Scientist: The target is a DUF7674 domain-containing protein from Flavobacterium: METKIKKTITEWLPEALQNSDTNGANDYQMLHAVSDYCLSLLDNAANTDKVTEAFKVVNMLYQEEHAYTRHCIENEFICNLIENSAAIRLKQYLNLMPQPLKEAFIKTLIEL

The starting nanobody is: QVQLVESGGGSVQAGGSLRLSCAASGVNSVNVRWGWFRQAPGKQREFVAAIIDLIGQPYYADSVKGRFTITRDNAKNTMYLQMDSLKPEDTAVYYCNALVEDPSGRVLAYWGQGTQVTVSS

The predicted pose of the binder on its target:
Amino acid sequence: METKIKKTITEWLPEALQNSDTNGANDYQMLHAVSDYCLSLLDNAANTDKVTEAFKVVNMLYQEEHAYTRHCIENEFICNLIENSAAIRLKQYLNLMPQPLKEAFIKTLIEL
Amino acid sequence: QVQLVESGGGSVQAGGSLRLSCAASGVNSVNVRWGWFRQAPGKQREFVAAIIDLIGQPYYADSVKGRFTITRDNAKNTMYLQMDSLKPEDTAVYYCNALVEDPSGRVLAYWGQGTQVTVSS
């Protein structure tokens, strides 16, 4: 039984899954893997396009009108970025995020 | 170890004003988010106001916009919440909260013990 979260990440962001054990992973673990992928990339400016692409895919999922999906993204994707990034990187993420995801990021910073 | 200590709570009649303070110790500066939450009896804790350094502007809950003002004094490592035009609905325990980047680059949350604000009609 494959969720839209798992299907979308598998189809559009296969590189995010290469360094993570996603065998049997649930939606939270899949989003956590994408978050870890983004964390690993911003040490090198050459990877900005890859991070931007990941943010676009996550933003597509966020705009689905399902509260479950939005909560998964906020709790696993966004919280992991905030908790494991230096403050300067958080500013970089905001600059790269599409507007709906950016608003979710700010909401999460307010509510954490 | 980071500690947050609130002060300035008390009782006031509707229409009155109070100023809350939150002094931070054990850290040179609060550098991610510094803000106030409140919890009324029988209700969930709710956001009131915050300064988010990444964005450089204050944010307010809709219920307090125009009445409350959040500021900080970096020299004293203290944040303030000026509360004007107080209403009985503002009665709650007010909690100071900070997100602070530690030396390893992790962002951690800290909470104060809370200060009671009571607004009578």

All structures and binding outcomes here come from computation, not measurement.

Suppose someone changes the binder's Arg33 to Lys, numbering sequentially along the chain. Would that be an upgrade for binding?

Colleague: Yes, a predicted upgrade, so Lys33 enters the baseline. In CDR1, arginine hydrogen-bonds to the backbone of the target's Leu109, Ile110 and Leu112 and leans against Ile110. Lysine keeps the bonds without that packing. Its compact charged tip may fit better among the backbone oxygens where the target's helix ends.

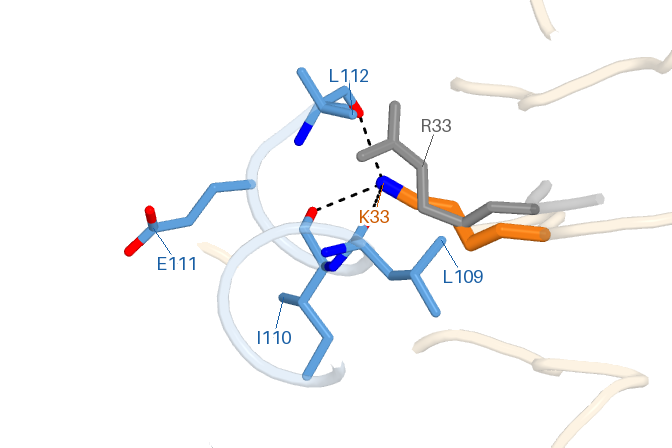
Arg33 to Lys beside the target's Leu109, Ile110, Glu111 and Leu112, with the old side chain gray, the new one orange and target residues blue. Only one of the repeated predictions is pictured each time, with dashes for its possible hydrogen bonds; the description keeps to bonds found in a majority of the models.

Scientist: Rate Val107 to Ser, in CDR3, as a modification to the binder.

Colleague: Most likely neutral for predicted binding, so the baseline stays. Valine rests against the target's Ile82 and makes a backbone hydrogen bond with Glu83, while the smaller serine only grazes that area. The binder's Leu99 also loses the target's Leu112, and its Arg106 loses a bond to the target's Asn84. The contacts don't explain why this costs so little.

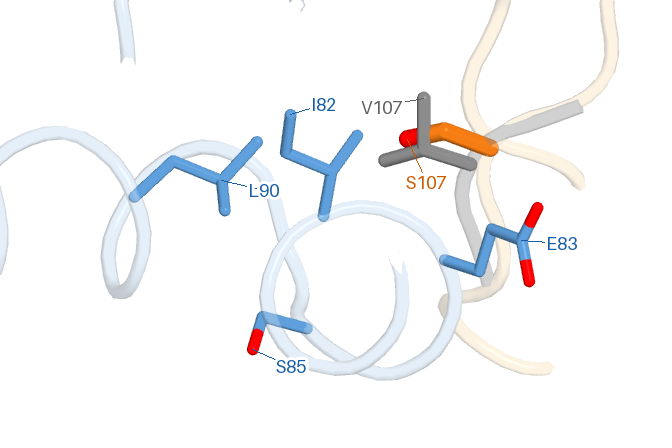
Val107 to Ser near the target's Ile82, Glu83, Ser85 and Leu90.

Scientist: Does binding survive Lys33 to Trp together with Val107 to Ala?

Colleague: No, it is predicted to weaken, and the variant is dropped. It has no reliable docked position, so its contacts are unknown. A bulky indole probably cannot reproduce lysine's bonds to the target's backbone, but alanine also trims the side chain that meets the target's Ile82, and either change could contribute.

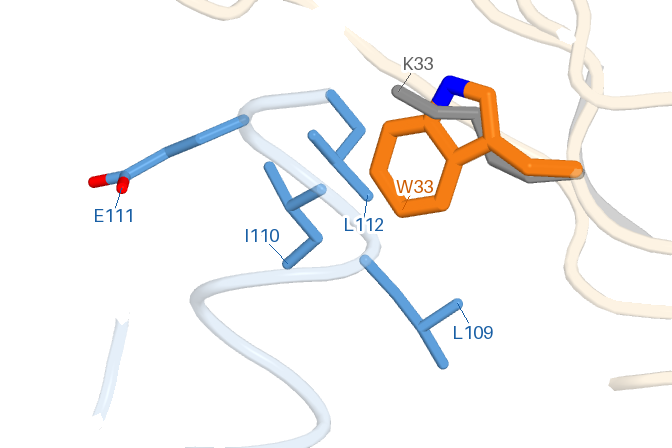
Lys33 to Trp, with the variant laid onto the earlier design's pose, beside the target's Leu109, Ile110, Glu111 and Leu112.

Scientist: Suppose we swap Ile52 to Val and Leu54 to Ile in CDR2. Is that an upgrade?

Colleague: Yes, the model favors it, and both changes carry forward. Shortening the binder's residue 52 gives up packing against the target's Ile110, leaving only a light touch there and at Leu109. Isoleucine at 54 keeps leucine's contacts with the target's Leu90 and Leu94 and adds Lys91. Its different branching may suit that helix face, though the two effects can't be separated.

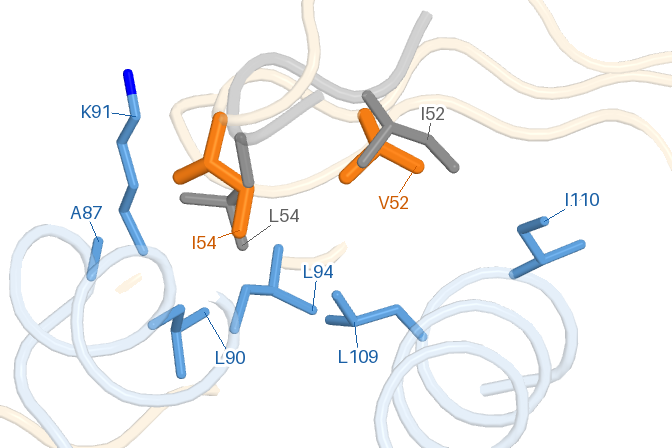
Leu54 to Ile and Ile52 to Val near the target's Leu90, Lys91, Leu94, Leu109 and Ile110.

Scientist: How would you rate Asn31 to Val with Val107 to Thr?

Colleague: Beneficial, by the prediction, and this becomes the baseline. Threonine has valine's branched shape plus a hydroxyl. It keeps the packing with the target's Ile82 and the backbone bond with Glu83, and adds a hydrogen bond to the Ser85 backbone.

In CDR1, Asn31 brushes the target's Ala87, whereas Val31 has no lasting contact. The binder's Val30 and Val32 now meet Ala87, and its Gly105 bonds backbone to backbone with Ala86, although Ile54 loses the target's Lys91 and Glu101 stops packing against Ala87. Threonine's dual character is a plausible reason for the gain, but Val31 may share the credit.

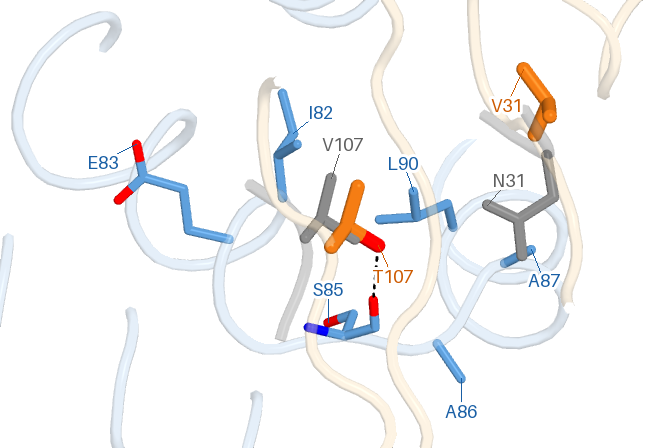
Val107 to Thr and Asn31 to Val near the target's Ile82, Glu83, Ser85, Ala86 and Ala87.

Scientist: Does binding come through Glu101 to Ile intact?

Colleague: No, predicted binding falls sharply, so Glu101 stays. This CDR3 glutamate lies against the target's Ala86 and hydrogen-bonds to the backbone of Ala87. Isoleucine still touches Ala86, but a hydrocarbon side chain cannot make that bond. The binder's Val32 also loses Ala87, and Gly105 loses its bond to Ala86. I infer that the carboxylate anchors the surrounding loops where this target helix begins.

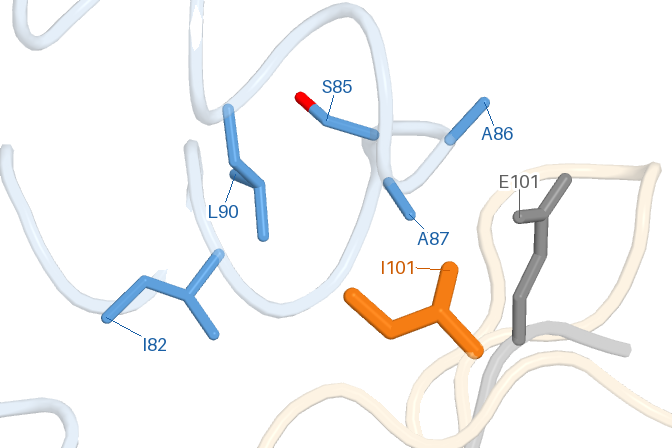
Glu101 to Ile beside the target's Ser85, Ala86 and Ala87.

Scientist: Would Leu108 to Val be an upgrade?

Colleague: No, more of a wash in the model, and the baseline is unchanged. Neither side chain at this CDR3 position keeps contact with the target, which probably explains the tolerance. The binder's Arg106 gains a hydrogen bond to the target's Asn84 without clear benefit.

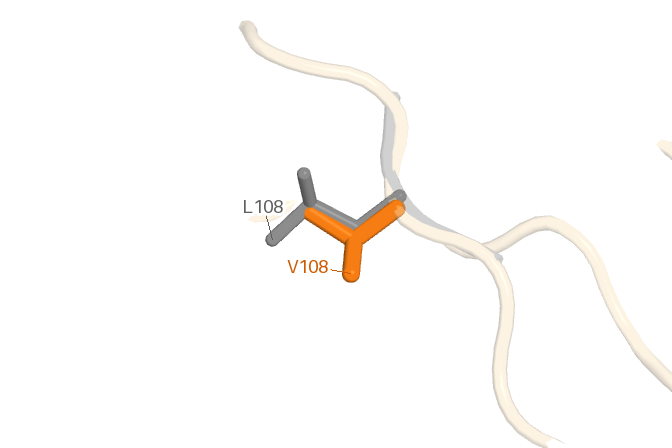
Leu108 to Val, with no target residue close enough to be drawn.

Scientist: Rate Arg106 to Gln combined with Thr107 to Ala.

Colleague: Most likely harmful to predicted binding, so neither is kept. Glutamine hydrogen-bonds to the target's Asn84, which arginine only skims. Alanine keeps the backbone bond with Glu83 but loses threonine's Ile82 packing and Ser85 bond. The binder's Val32 also lets go of the target's Ala87 and Leu90, and Leu99 of Leu112. Those losses plausibly outweigh the new bond on the loop.

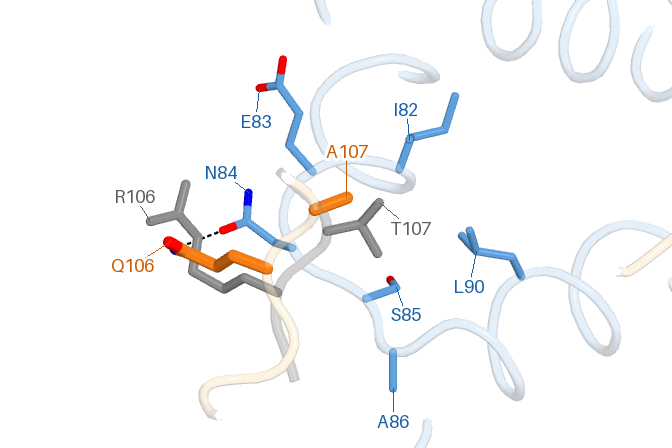
Thr107 to Ala and Arg106 to Gln near the target's Ile82, Glu83, Asn84 and Ser85.

Scientist: Does binding survive Leu99 to Ile, Gly105 to Met and Arg106 to Asn, all in CDR3?

Colleague: No, it is expected to weaken, and the baseline holds. Ile99 still meets the target's Leu112, and Asn106 is as peripheral as arginine. Methionine lies against the target's Ala86 but lacks glycine's backbone bond to it. The binder's Thr107 switches its bond from the Ser85 backbone to that of Ile82, and Val52 gains the target's Leu109. The loop may sit less well without a flexible glycine, but no single change is isolated.

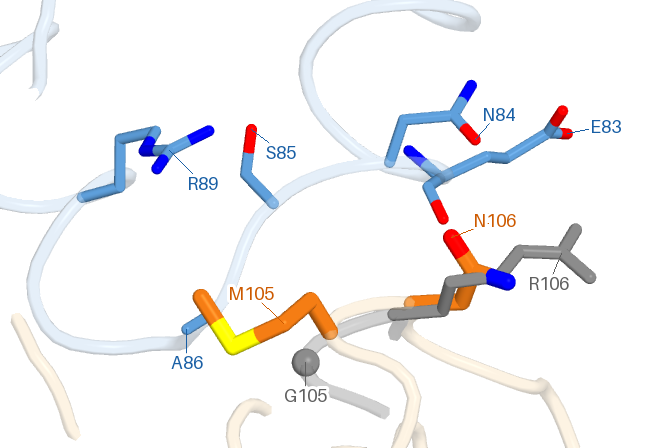
Gly105 to Met and Arg106 to Asn near the target's Glu83, Asn84, Ser85 and Ala86.

Scientist: Suppose someone pairs Tyr59 to Trp with Leu99 to Ile. Would that be an upgrade?

Colleague: No, a large predicted downgrade, and it is set aside. In CDR2, tryptophan covers the target's Ile106 and Ile110 as tyrosine does, and Ile99 keeps Leu112. The binder's Thr107 loses its bond to the target's Ser85, while Val52 gains Leu109. So little turnover hardly explains the drop. A larger ring or an earlier branch may fit poorly against the same partners.

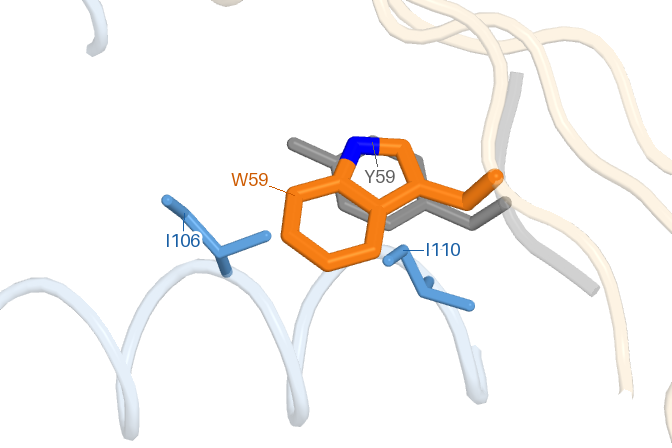
Tyr59 to Trp against the target's Ile106 and Ile110.

Scientist: What is your rating for Tyr59 to Trp with Gly105 to Lys and Arg106 to Ala?

Colleague: Harmful, the prediction says, so we keep the baseline. Trp59 again meets the target's Ile106 and Ile110. Lys105 makes its backbone bond to the target's Ser85, where glycine uses Ala86. Ala106 only grazes Glu83, and the binder's Thr107 gains a bond to the Ile82 backbone. CDR3 seems to shift along the target, though tryptophan could also be responsible.

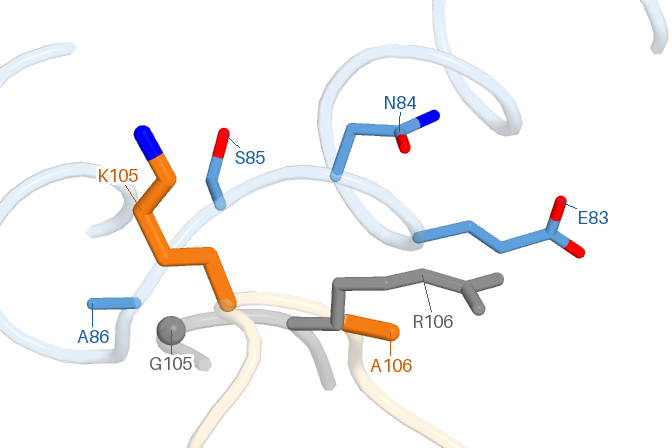
Gly105 to Lys and Arg106 to Ala beside the target's Glu83, Asn84, Ser85 and Ala86.

Scientist: Does binding survive Ser29 to His, Val30 to Pro and Ser104 to Arg?

Colleague: Yes, intact in the model, but without a gain the baseline stays. The binder's positions 29 in CDR1 and 104 in CDR3 have no persistent target contact before or after. Pro30 merely brushes the target's Ala87, which valine rests against. This edge of the interface appears forgiving.

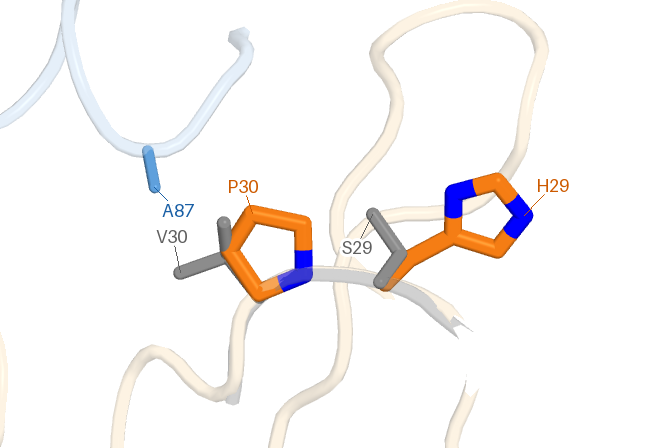
Val30 to Pro and Ser29 to His near the target's Ala87.

Scientist: Suppose Val30 to Pro comes with Trp34 to Met and Asp53 to Val. An upgrade?

Colleague: Yes, a computed upgrade, and all three join the baseline. This time proline keeps valine's contact with the target's Ala87. The binder's residues 34 in CDR1 and 53 in CDR2 stay out of steady contact, and its Ile55 actually loses the target's Leu94 and Ile106. The contacts don't account for the gain, which might come from how the binder's loops are supported.

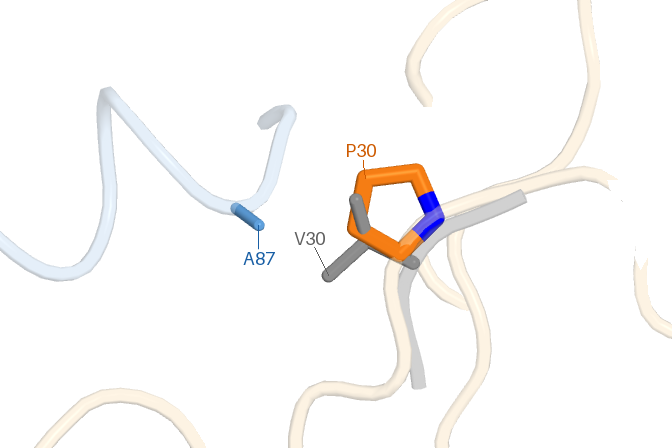
Val30 to Pro beside the target's Ala87.

Scientist: Rate Gly105 to His plus Thr107 to Asp.

Colleague: Most likely harmful, going by the model, and neither carries forward. Histidine keeps the backbone bond with the target's Ala86 and adds packing there. Aspartate gives up threonine's hold on Ile82, Glu83 and Ser85, and a negative charge probably sits badly between hydrophobic Ile82 and acidic Glu83. The binder's Val32 and Val52 gain the target's Leu109, but Lys33 loses its bond to that residue, Pro30 loses Ala87 and Leu99 loses Leu112.

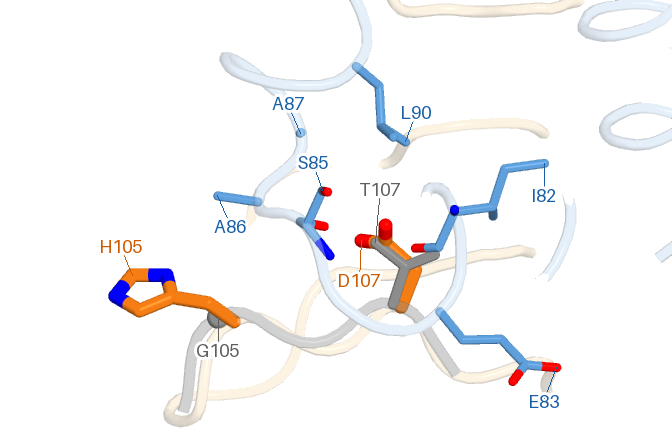
Thr107 to Asp and Gly105 to His near the target's Ile82, Glu83, Ser85 and Ala86.

Scientist: Does binding withstand Asn97 to Gly, Leu99 to Phe and Gly105 to Pro?

Colleague: No, it is predicted to weaken greatly, so the baseline stands. Glycine at 97 in CDR3 removes asparagine's hydrogen bond to the target's Leu112 backbone. Pro105, which has no backbone NH, loses the bond to Ala86. Phe99 reaches beyond Leu112 to the target's Ile82 and Leu109, and the binder's Val32 gains Leu109 too. But Thr107 loses its Ile82 packing and Glu83 bond, perhaps crowded out by the ring. The added hydrophobic contact apparently cannot make up for the lost bonds.

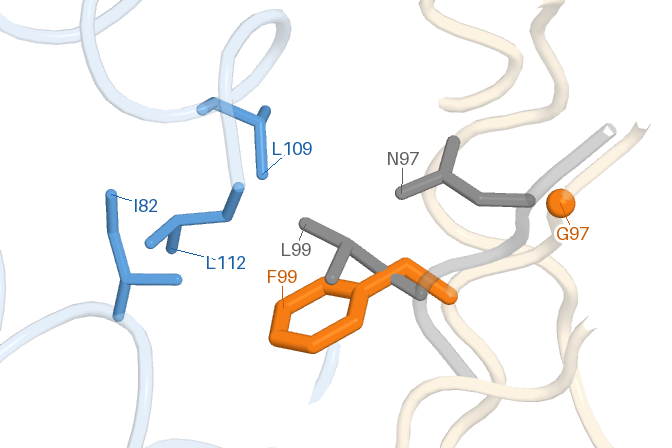
Leu99 to Phe and Asn97 to Gly near the target's Ile82, Leu109 and Leu112.

Scientist: Would Ser29 to Gly, Ser104 to Arg and Leu108 to Val together be an upgrade?

Colleague: Yes, a predicted upgrade, and all are kept. None of these binder positions holds a steady target contact before or after, so contacts offer no explanation. Arg104 and Val108 each appear in an earlier neutral variant. That hints at Gly29, perhaps through CDR1 flexibility, but it is never tried alone.

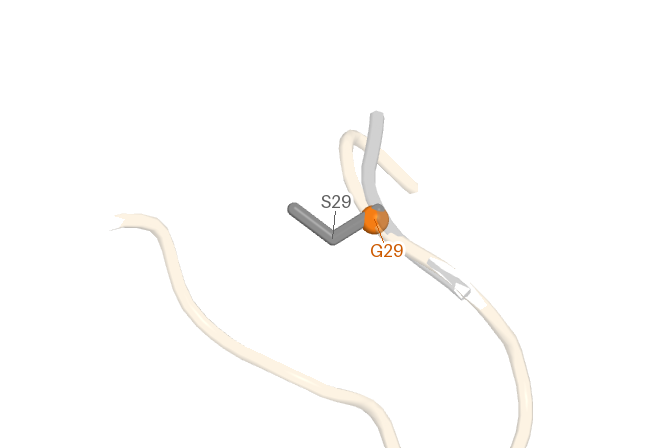
Ser29 to Gly, with no target residue close enough to be drawn.

Scientist: Which design comes out best overall?

Colleague: That last variant, with a confidently modelled interface and predicted binding far better than the start. Its sequence is: QVQLVESGGGSVQAGGSLRLSCAASGVNGPVVKMGWFRQAPGKQREFVAAIVVIIGQPYYADSVKGRFTITRDNAKNTMYLQMDSLKPEDTAVYYCNALVEDPRGRTVAYWGQGTQVTVSS

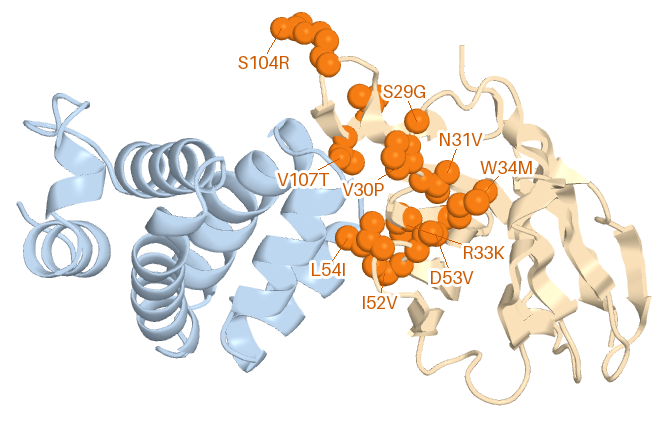
The whole final complex, with the target pale blue, the binder pale orange and side chains that differ from the start as orange spheres.

Scientist: So what does this target want from a binder?

Colleague: The predictions favor polar side chains that reach its exposed backbone, surrounded by moderately sized hydrophobic ones. At the target's Leu109 to Leu112, that means the binder's Lys33, in preference to arginine, along with Asn97. At the stretch from Ile82 to Ala87, it means Glu101 bonding to Ala87, Gly105 pairing with Ala86, and Thr107 both touching Ile82 and bonding to Ser85.

For packing, the binder's Val32, Ile54 and Ile55 cover the target's Ala87, Leu90, Lys91 and Leu94. Ile55 and Tyr59 meet the target's Ile106, while Phe47, Ala50 and Tyr59 surround its Ile110. The binder's Phe37 rests against Glu111, and Leu99 against Leu109 and Leu112.

The clearest thing to avoid is trading Glu101's carboxylate for a hydrophobic group. The predictions also disfavor variants with tryptophan at binder position 33 or 59, isoleucine or phenylalanine at 99, larger residues at 105, or alanine or aspartate at 107, though each of those comes with other changes. The binder's positions 29, 104 and 108 appear to leave more room for variation.